# Shaping a nanobody against heat shock protein 15

The target is heat shock protein 15 from Saprospirales.

Target sequence: MDKVRVDKWLWSVRIFKSRTLASNACKKGHVRVDGQILKPSSFVKRGDLLEVRKNNFNMRFKVVDLIEKRVSAKLAEPCYEDHTPEEELNKFKAWFMNGRAAEFREKGAGRPTKRDRRQIDGFKEGDSMLEQLDWEEEE

Starting nanobody, numbered sequentially along the chain: QWQLVESGGGLVQAGGSLRLSCTASGFTIRNALLGWYRQTAGNEREWVAFIDIGGSADYADSVKGRFTISRDNAKNTVYLQMNSLKPEDTAVYYCAAGNMAFMRGSWGQGTPVTVSS

Predicted structure:
């Protein structure tokens, strides 16, 4: 296998929780190679340097290995290298450090799903924002 | 599942040294941002040290020059070398790991350190 759809790959390596989220990120122009926006159906190859905007962070990942099925975090991590610039890492560091003991004690910070929000419904968008501080165990 | 296990805590005389270790399982630390925190009874957890993916370290002012954070990706372990310990360093020490790509993290269970005068 010498190429994989970018939306499928991003989901498979767990950079996005679902293929729909990965596809929507592509459609929003948040996934690029060499400054060029990738469509969900665009392909990635080993060695590509992906620029991914997620949760107010501009991340950068080198594609190391190609998979097209979602795997555990341990199996996903060797598939990419994090090449995110130091400036962006410092923003995450500040977020990580400011996630004080109170926030780290409380897993599930996106918990109150508002049943009444369905008409405005960025439901998955709202849940994504609420889960950005989520310290869940993975299965 | 993500798991962090601290070790190396204990009782030490003021001026002494300890080396804390924290070993990860269920994920690799290679792409993780790593930190040490500490907590005294009745207080909020306070940040102590941080090391990024590239090995760049930062420290709380109260421990600069005395504590050193390091990572050994091959052993999946982060360390905190604590020198010139003072009674005010007495706390439960926690390691923490955060993976930016997953926007996920984990805490260890903590290892107690007591520095006697």
């Amino acid at each position: 296998m010498d190429k994989v759809r970018v939306d499928k790959w991003l989901w498979s390596v767990r950079i996005f929780k679902s293929r729909t989220l990965a596809s929507n990120a592509c459609k929003k122009g948040h996934v690029r190679v060499d400054g060029q926006i990738l469509k969900p159906s665009s392909f990635v190859k080993r060695g590509d340097l992906l620029e991914v905007r997620k949760n107010n962070f501009n991340m950068r990942f080198k594609v190391v290995d190609l998979i097209e099925k979602r795997v555990s975090a341990k199996l996903a991590e060797p598939c990419y290298e994090d090449h995110t610039p130091e400036e962006e890492l410092n923003k995450f560091k500040a977020w990580f450090m400011n996630g004080r003991a109170a926030e780290f004690r409380e897993k599930g910070a996106g918990r109150p799903t508002k049943r009444d929000r369905r008409q405005i419904d960025g439901f998955k968008e709202g849940d994504s924002m609420l889960e950005q501080l989520d310290w869940e165990e993975e299965e | 599942q993500w798991q962090l296990v601290e070790s190396g805590g204990g009782l030490v005389q003021a001026g002494g040294s300890l080396r804390l270790s924290c070993t990860a399982s269920g994920f690799t630390i290679r792409n993780a941002l790593l930190g040490w925190y500490r907590q005294t009874a009745g207080n909020e957890r306070e940040w102590v040290a941080f090391i990024d993916i590239g090995g760049s370290a930062d420290y709380a002012d109260s421990v600069k020059g005395r504590f050193t954070i390091s990572r050994d990706n091959a052993k999946n372990t982060v360390y905190l070398q604590m020198n010139s310990l003072k009674p005010e360093d007495t706390a439960v020490y926690y390691c923490a790991a955060g993976n930016m790509a997953f926007m996920r993290g984990s805490w260890g269970q903590g290892t107690p350190v007591t520095v006697s005068s």

Every structure and binding outcome here comes from computation, and nothing has been measured.

## The three binding loops

F102T, in CDR3, likely makes the binder neither tighter nor looser than the starting design. Neither sequence settles into a reliable pose, so there are no contacts to compare. The start remains the template, meaning the best design so far, on which each new variant is built.

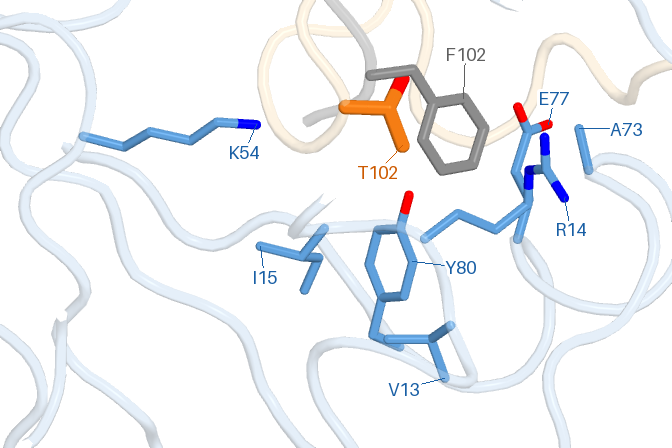
F102T near target Arg14, Glu77 and Tyr80, with the old side chain in gray, the new one in orange and target residues in blue. These views use one predicted model apiece and draw its polar contacts as dashes; the text follows the consensus of the predictions, so the two can differ.

For F27I with G54Y, predicted binding is far higher, and this variant becomes the template. A defined pose now appears. In CDR2, Tyr54 hydrogen-bonds to the backbone of target His83 and Thr84 and rests against both and Leu89, while Ile27 in CDR1 only grazes target Glu77. The contacts suggest that the tyrosine matters more, though the pair does not separate the two edits.

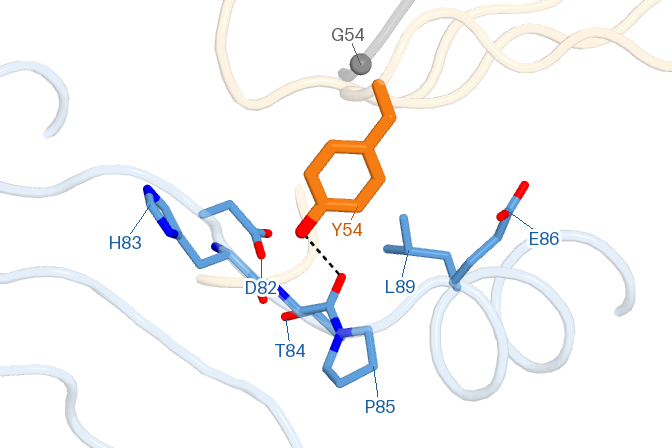
G54Y beside target His83, Thr84 and Leu89.

The R104F variant is predicted to bind on par with the template and is not kept. This CDR3 side chain moves from target Trp135 to Arg105, and binder Asn99 loses its hydrogen bond to target Glu77. Neither change appears decisive.

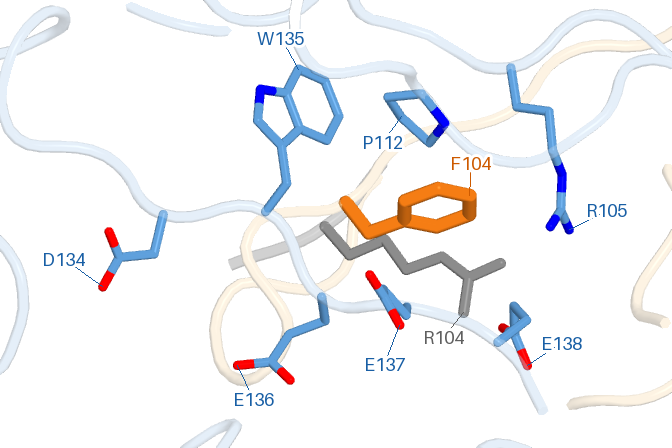
R104F with target Arg105 and Trp135.

Computationally, the binder carrying A97V binds comparably to the template, which stays. Alanine and valine both just brush target Phe96, so the extra bulk adds little contact. The pose shifts and binder Arg104 leaves target Trp135, again at no evident cost.

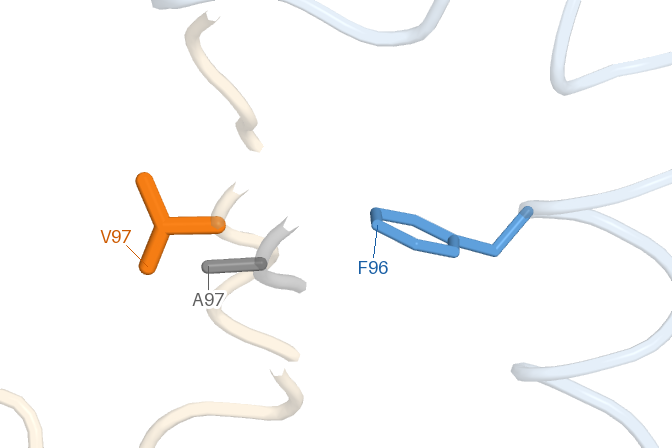
A97V next to target Phe96.

## CDR2 and the target surface around Glu86

Introducing I53N and F102I decreases predicted affinity, and both are dropped. Asn53 trades packing against target Asp82 and Leu89 for a hydrogen bond to the Asp82 backbone. In CDR3, Phe102 lies against target Arg14, Ala73, Glu77 and Tyr80, whereas isoleucine keeps only Arg14. Losing the broad ring is a plausible cause, but either edit could contribute.

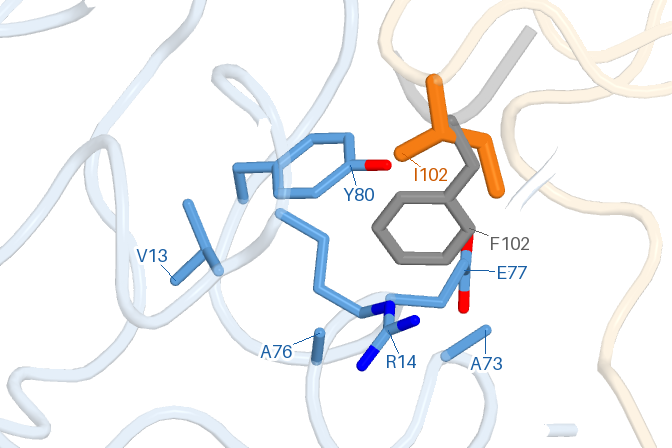
F102I among target Arg14, Ala73, Glu77 and Tyr80.

With D52N and I53V, modelled binding surpasses that of the template, and both edits are carried forward. Asp52 places a negative charge near target Glu86. Neutral Asn52 hydrogen-bonds to that glutamate and keeps the contact with target Leu89, so relief of repulsion is a likely explanation. The smaller Val53 eases away from target Asp82 and Leu89, and its share is unknown. Binder Tyr54 also gains contact with target Glu86, while binder Met100 leaves target Phe57 and meets Leu89.

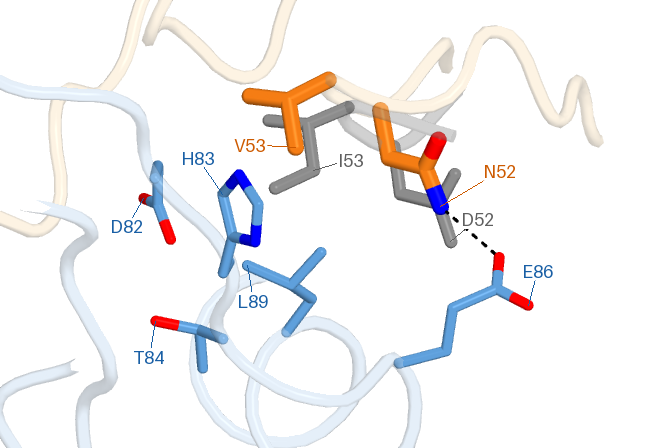
D52N and I53V facing target Asp82, Glu86 and Leu89.

N52S with V53A likely makes a far looser binder, so the template stands. The shorter Ser52 loses the hydrogen bond to target Glu86 and scarcely reaches Leu89, and Ala53 has no lasting contact. Binder Tyr54 also loses its packing against Glu86. Shrinking both residues seems to leave this loop short of the target.

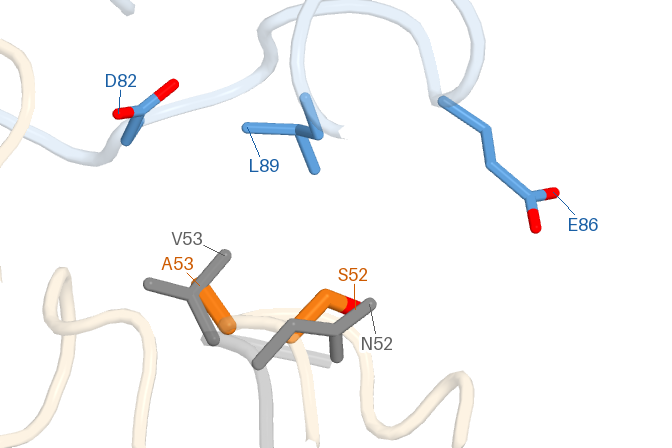
N52S and V53A with target Asp82, Glu86 and Leu89.

For Y54D with S56I, predicted binding is far lower, and the pair is discarded. In the template, Tyr54 bonds to the target backbone and Ser56 to target Glu86, but the variant has no dependable pose. Plausibly, aspartate brings an unwelcome charge to an acidic patch, while the isoleucine side chain cannot hydrogen-bond.

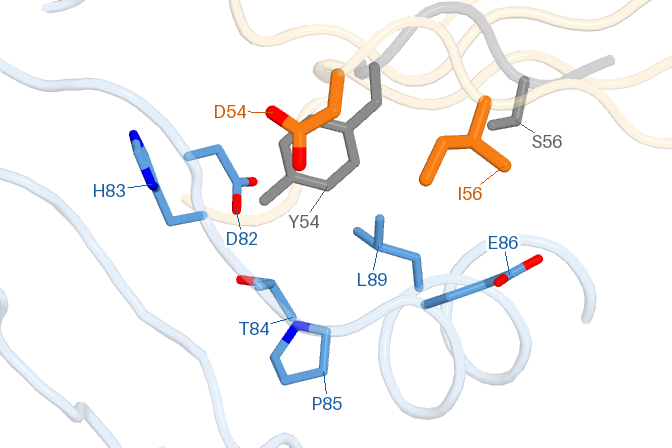
Y54D and S56I near target His83, Thr84 and Glu86.

The variant with T28D and S56K is expected to bind more weakly than the template and is set aside. Lys56 turns the hydrogen bond with target Glu86 into a salt bridge. In CDR1, Asp28 keeps a backbone hydrogen bond to target Glu77 but loses the one from the threonine side chain. Setting one acid beside another may cost more than the salt bridge returns, though lysine is not shown to help.

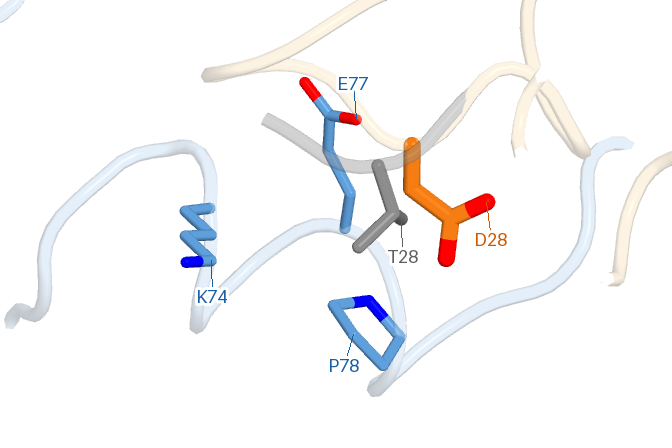
T28D beside target Lys74, Glu77 and Pro78.

## CDR3, CDR1 and the target helices

Computationally, the binder carrying M100F compares unfavorably with the template, so methionine stays. Phe100 retains the contacts with target Met59, Thr84, Leu89 and Phe92 and adds Phe57, while binder Met103 reaches target Leu133. More contact need not mean a better fit: a flexible chain may suit this largely hydrophobic site better than a rigid ring.

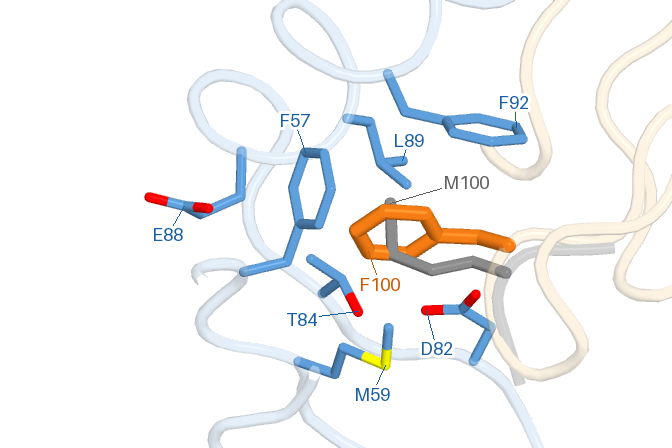
M100F among target Phe57, Met59, Leu89 and Phe92.

Introducing N99S together with M100F also lowers predicted affinity, and neither is kept. Ser99 loses the hydrogen bond to target Glu77, and Phe100 has the same partners as before. Binder Asn52 and Tyr54 lose packing against target Leu89 and His83, respectively. Since M100F is unfavorable alone, the effect of serine is unclear, but it provides no rescue.

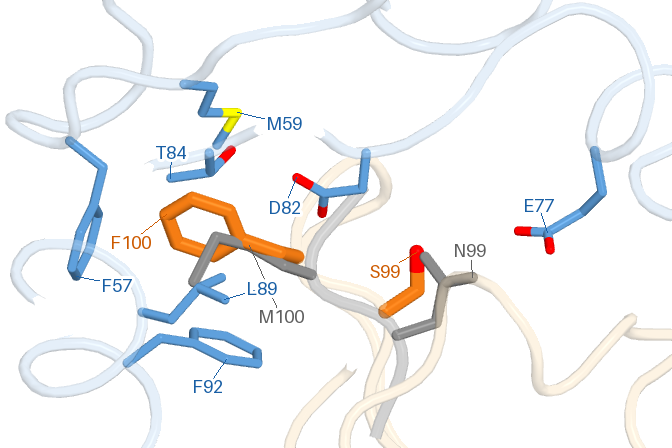
N99S and M100F with target Phe57, Glu77, Leu89 and Phe92.

With I27H and M103L, modelled binding trails that of the template, which is retained. His27 extends from target Glu77 to Ala73 and Lys74, but binder Thr28 loses a hydrogen bond to Glu77 and binder Phe102 leaves Ala73. Branched Leu103 keeps its aromatic partners, gives up target Lys54 and Met59, and gains Leu133. Either edit could be responsible.

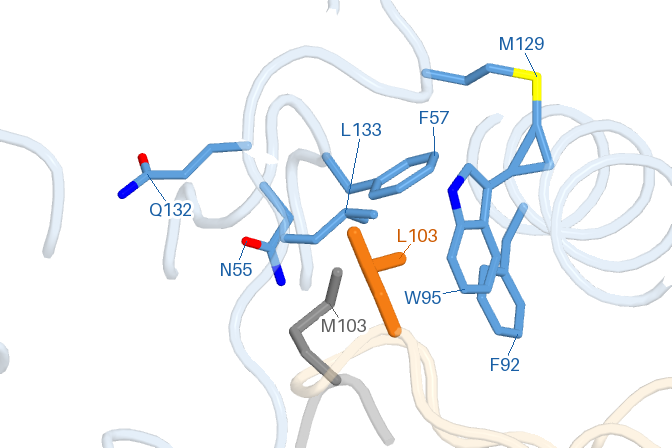
M103L near target Asn55, Phe57, Phe92, Trp95 and Leu133.

G26V likely leaves the binder neither tighter nor looser, and glycine stays. Both residues only skim target Lys74, as expected at the rim of an interface. Changes elsewhere may cancel: binder Ile27 and Met100 gain contacts, while binder Phe102 loses target Ala73 and Glu77.

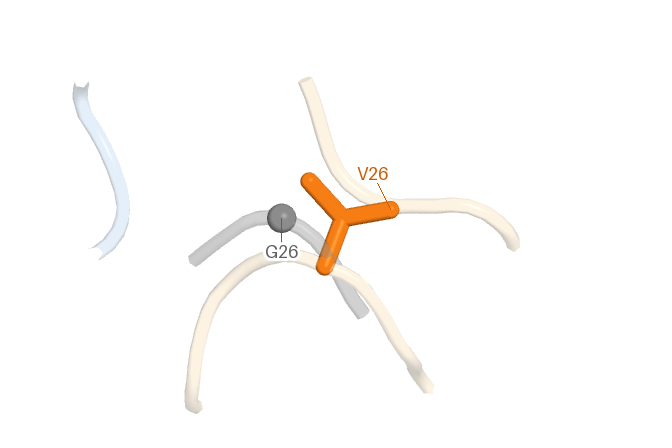
G26V, with no target residue near enough to be drawn.

## CDR2 and the target stretch from Asp82 to Leu89

For Y54R with S56G, predicted binding is lower, and the template holds. Arg54 keeps the hydrogen bond to the backbone of target Thr84 but loses the one to His83, along with the packing of the ring. Gly56 has no hydroxyl to offer target Glu86. New contacts from binder Tyr37, Met100 and Met103 apparently do not compensate.

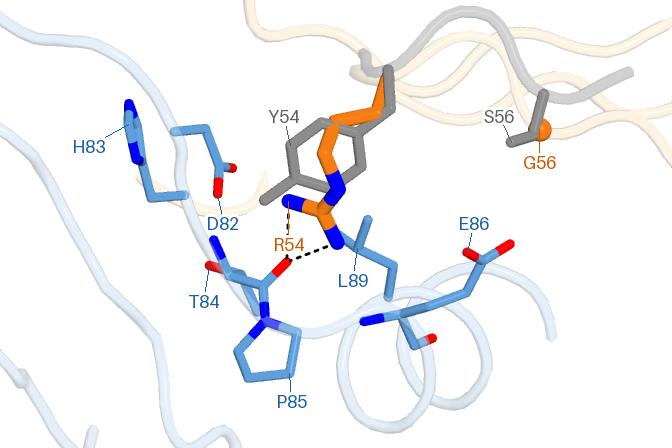
Y54R and S56G facing target His83, Thr84 and Glu86.

The V53Y variant is predicted to bind more weakly than the template and is dropped. Tyr53 hydrogen-bonds to target Asp82 and presses against it and Leu89, which valine hardly reaches. However, binder Asn31 loses its bond to the backbone of target Glu77 and its packing against Tyr80. The large ring seems to gain its contacts at the expense of CDR1.

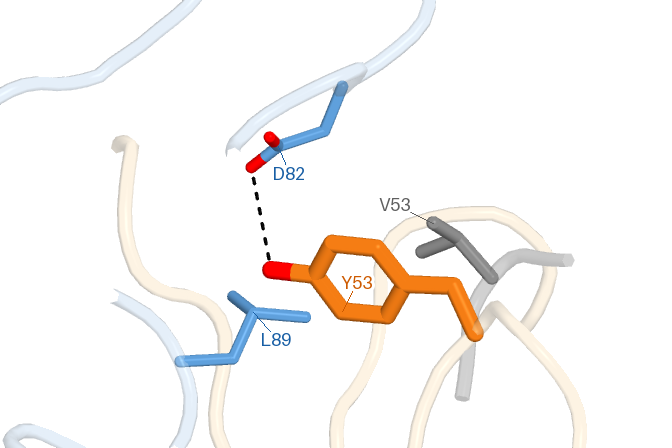
V53Y beside target Asp82 and Leu89.

Computationally, the binder carrying Y54K binds less well than the template, so tyrosine stays. Lys54 still bonds to the backbone of target Thr84 and touches Leu89, but loses His83 and Glu86. This single edit suggests that, even near acidic residues, a positive charge does not replace tyrosine's combination of ring and hydroxyl.

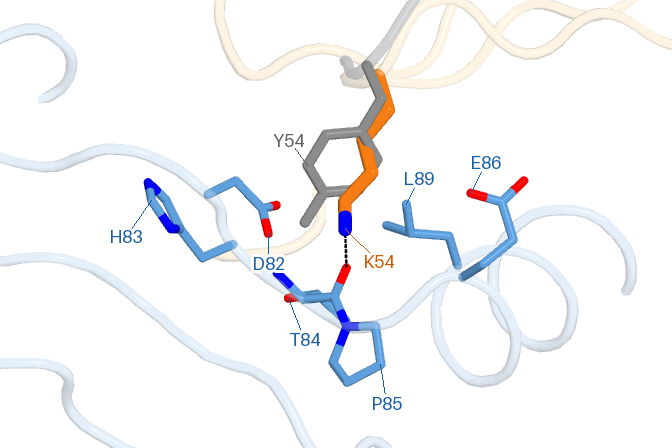
Y54K with target His83, Thr84, Glu86 and Leu89.

## CDR3 beside target Glu77 and Tyr80

Introducing N99L increases predicted affinity, and this variant becomes the template. Leu99 packs against target Glu77 where asparagine forms a hydrogen bond. Such a bond may be worth little when water can supply it too, so nonpolar packing could serve better. Binder Met100 also regains target Phe57, but weaker variants do the same, and the contacts do not fully explain the gain.

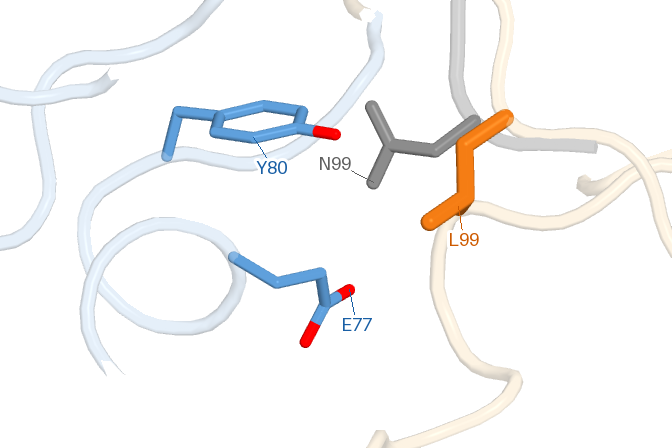
N99L next to target Glu77 and Tyr80.

Modelled binding by the A101M variant falls behind that of the template, and alanine stays. Met101 keeps target Phe61 and Tyr80 and adds Val13 and Ile15, but its backbone no longer hydrogen-bonds to target Lys54. Binder Asn31 and Leu99 also lose contacts with target Glu77. The longer side chain probably displaces its surroundings.

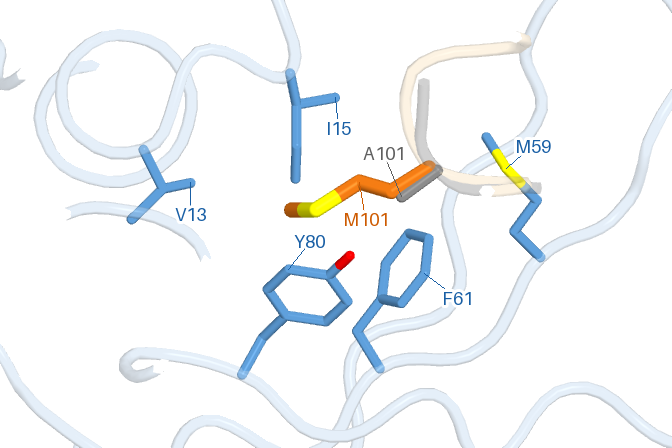
A101M among target Val13, Ile15, Phe61 and Tyr80.

## The whole interface

The best design carries F27I, D52N, I53V, G54Y and N99L. It is predicted to bind far better than the start, with a confidently modelled interface.

Its sequence: QWQLVESGGGLVQAGGSLRLSCTASGITIRNALLGWYRQTAGNEREWVAFINVYGSADYADSVKGRFTISRDNAKNTVYLQMNSLKPEDTAVYYCAAGLMAFMRGSWGQGTPVTVSS

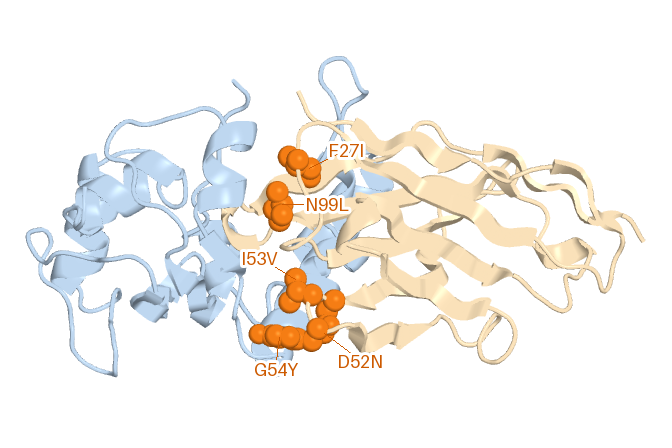
The whole complex, with the target in pale blue, the binder in pale orange and side chains that differ from the start as orange spheres.

Along the target's acidic stretch, the predictions favor neutral hydrogen-bonding residues. Binder Thr28 and Asn31 engage target Glu77, with Asn31 also bonding to the target backbone. Binder Asn52 and Ser56 meet target Glu86, and binder Tyr54 supplies a ring and hydrogen bonds at target His83 and Thr84. A modest nonpolar residue such as valine suits binder position 53.

In CDR3, they favor hydrophobic side chains of fitting shape: leucine at 99, flexible methionines at 100 and 103 against target Phe57, Met59 and Phe92, a small alanine at 101 and an aromatic ring at 102. Binder Leu33, Trp47 and Phe50 cover the target helix from Phe92 to Met97, and binder Asp58 pairs with target Lys93, though no variant tests these four.

The predictions argue against acidic residues facing target Glu77 or Glu86, shrinking binder positions 52 and 53 together, replacing Tyr54 with a charged residue, and adding bulk at binder positions 53, 100 or 101, even when that bulk makes new contacts.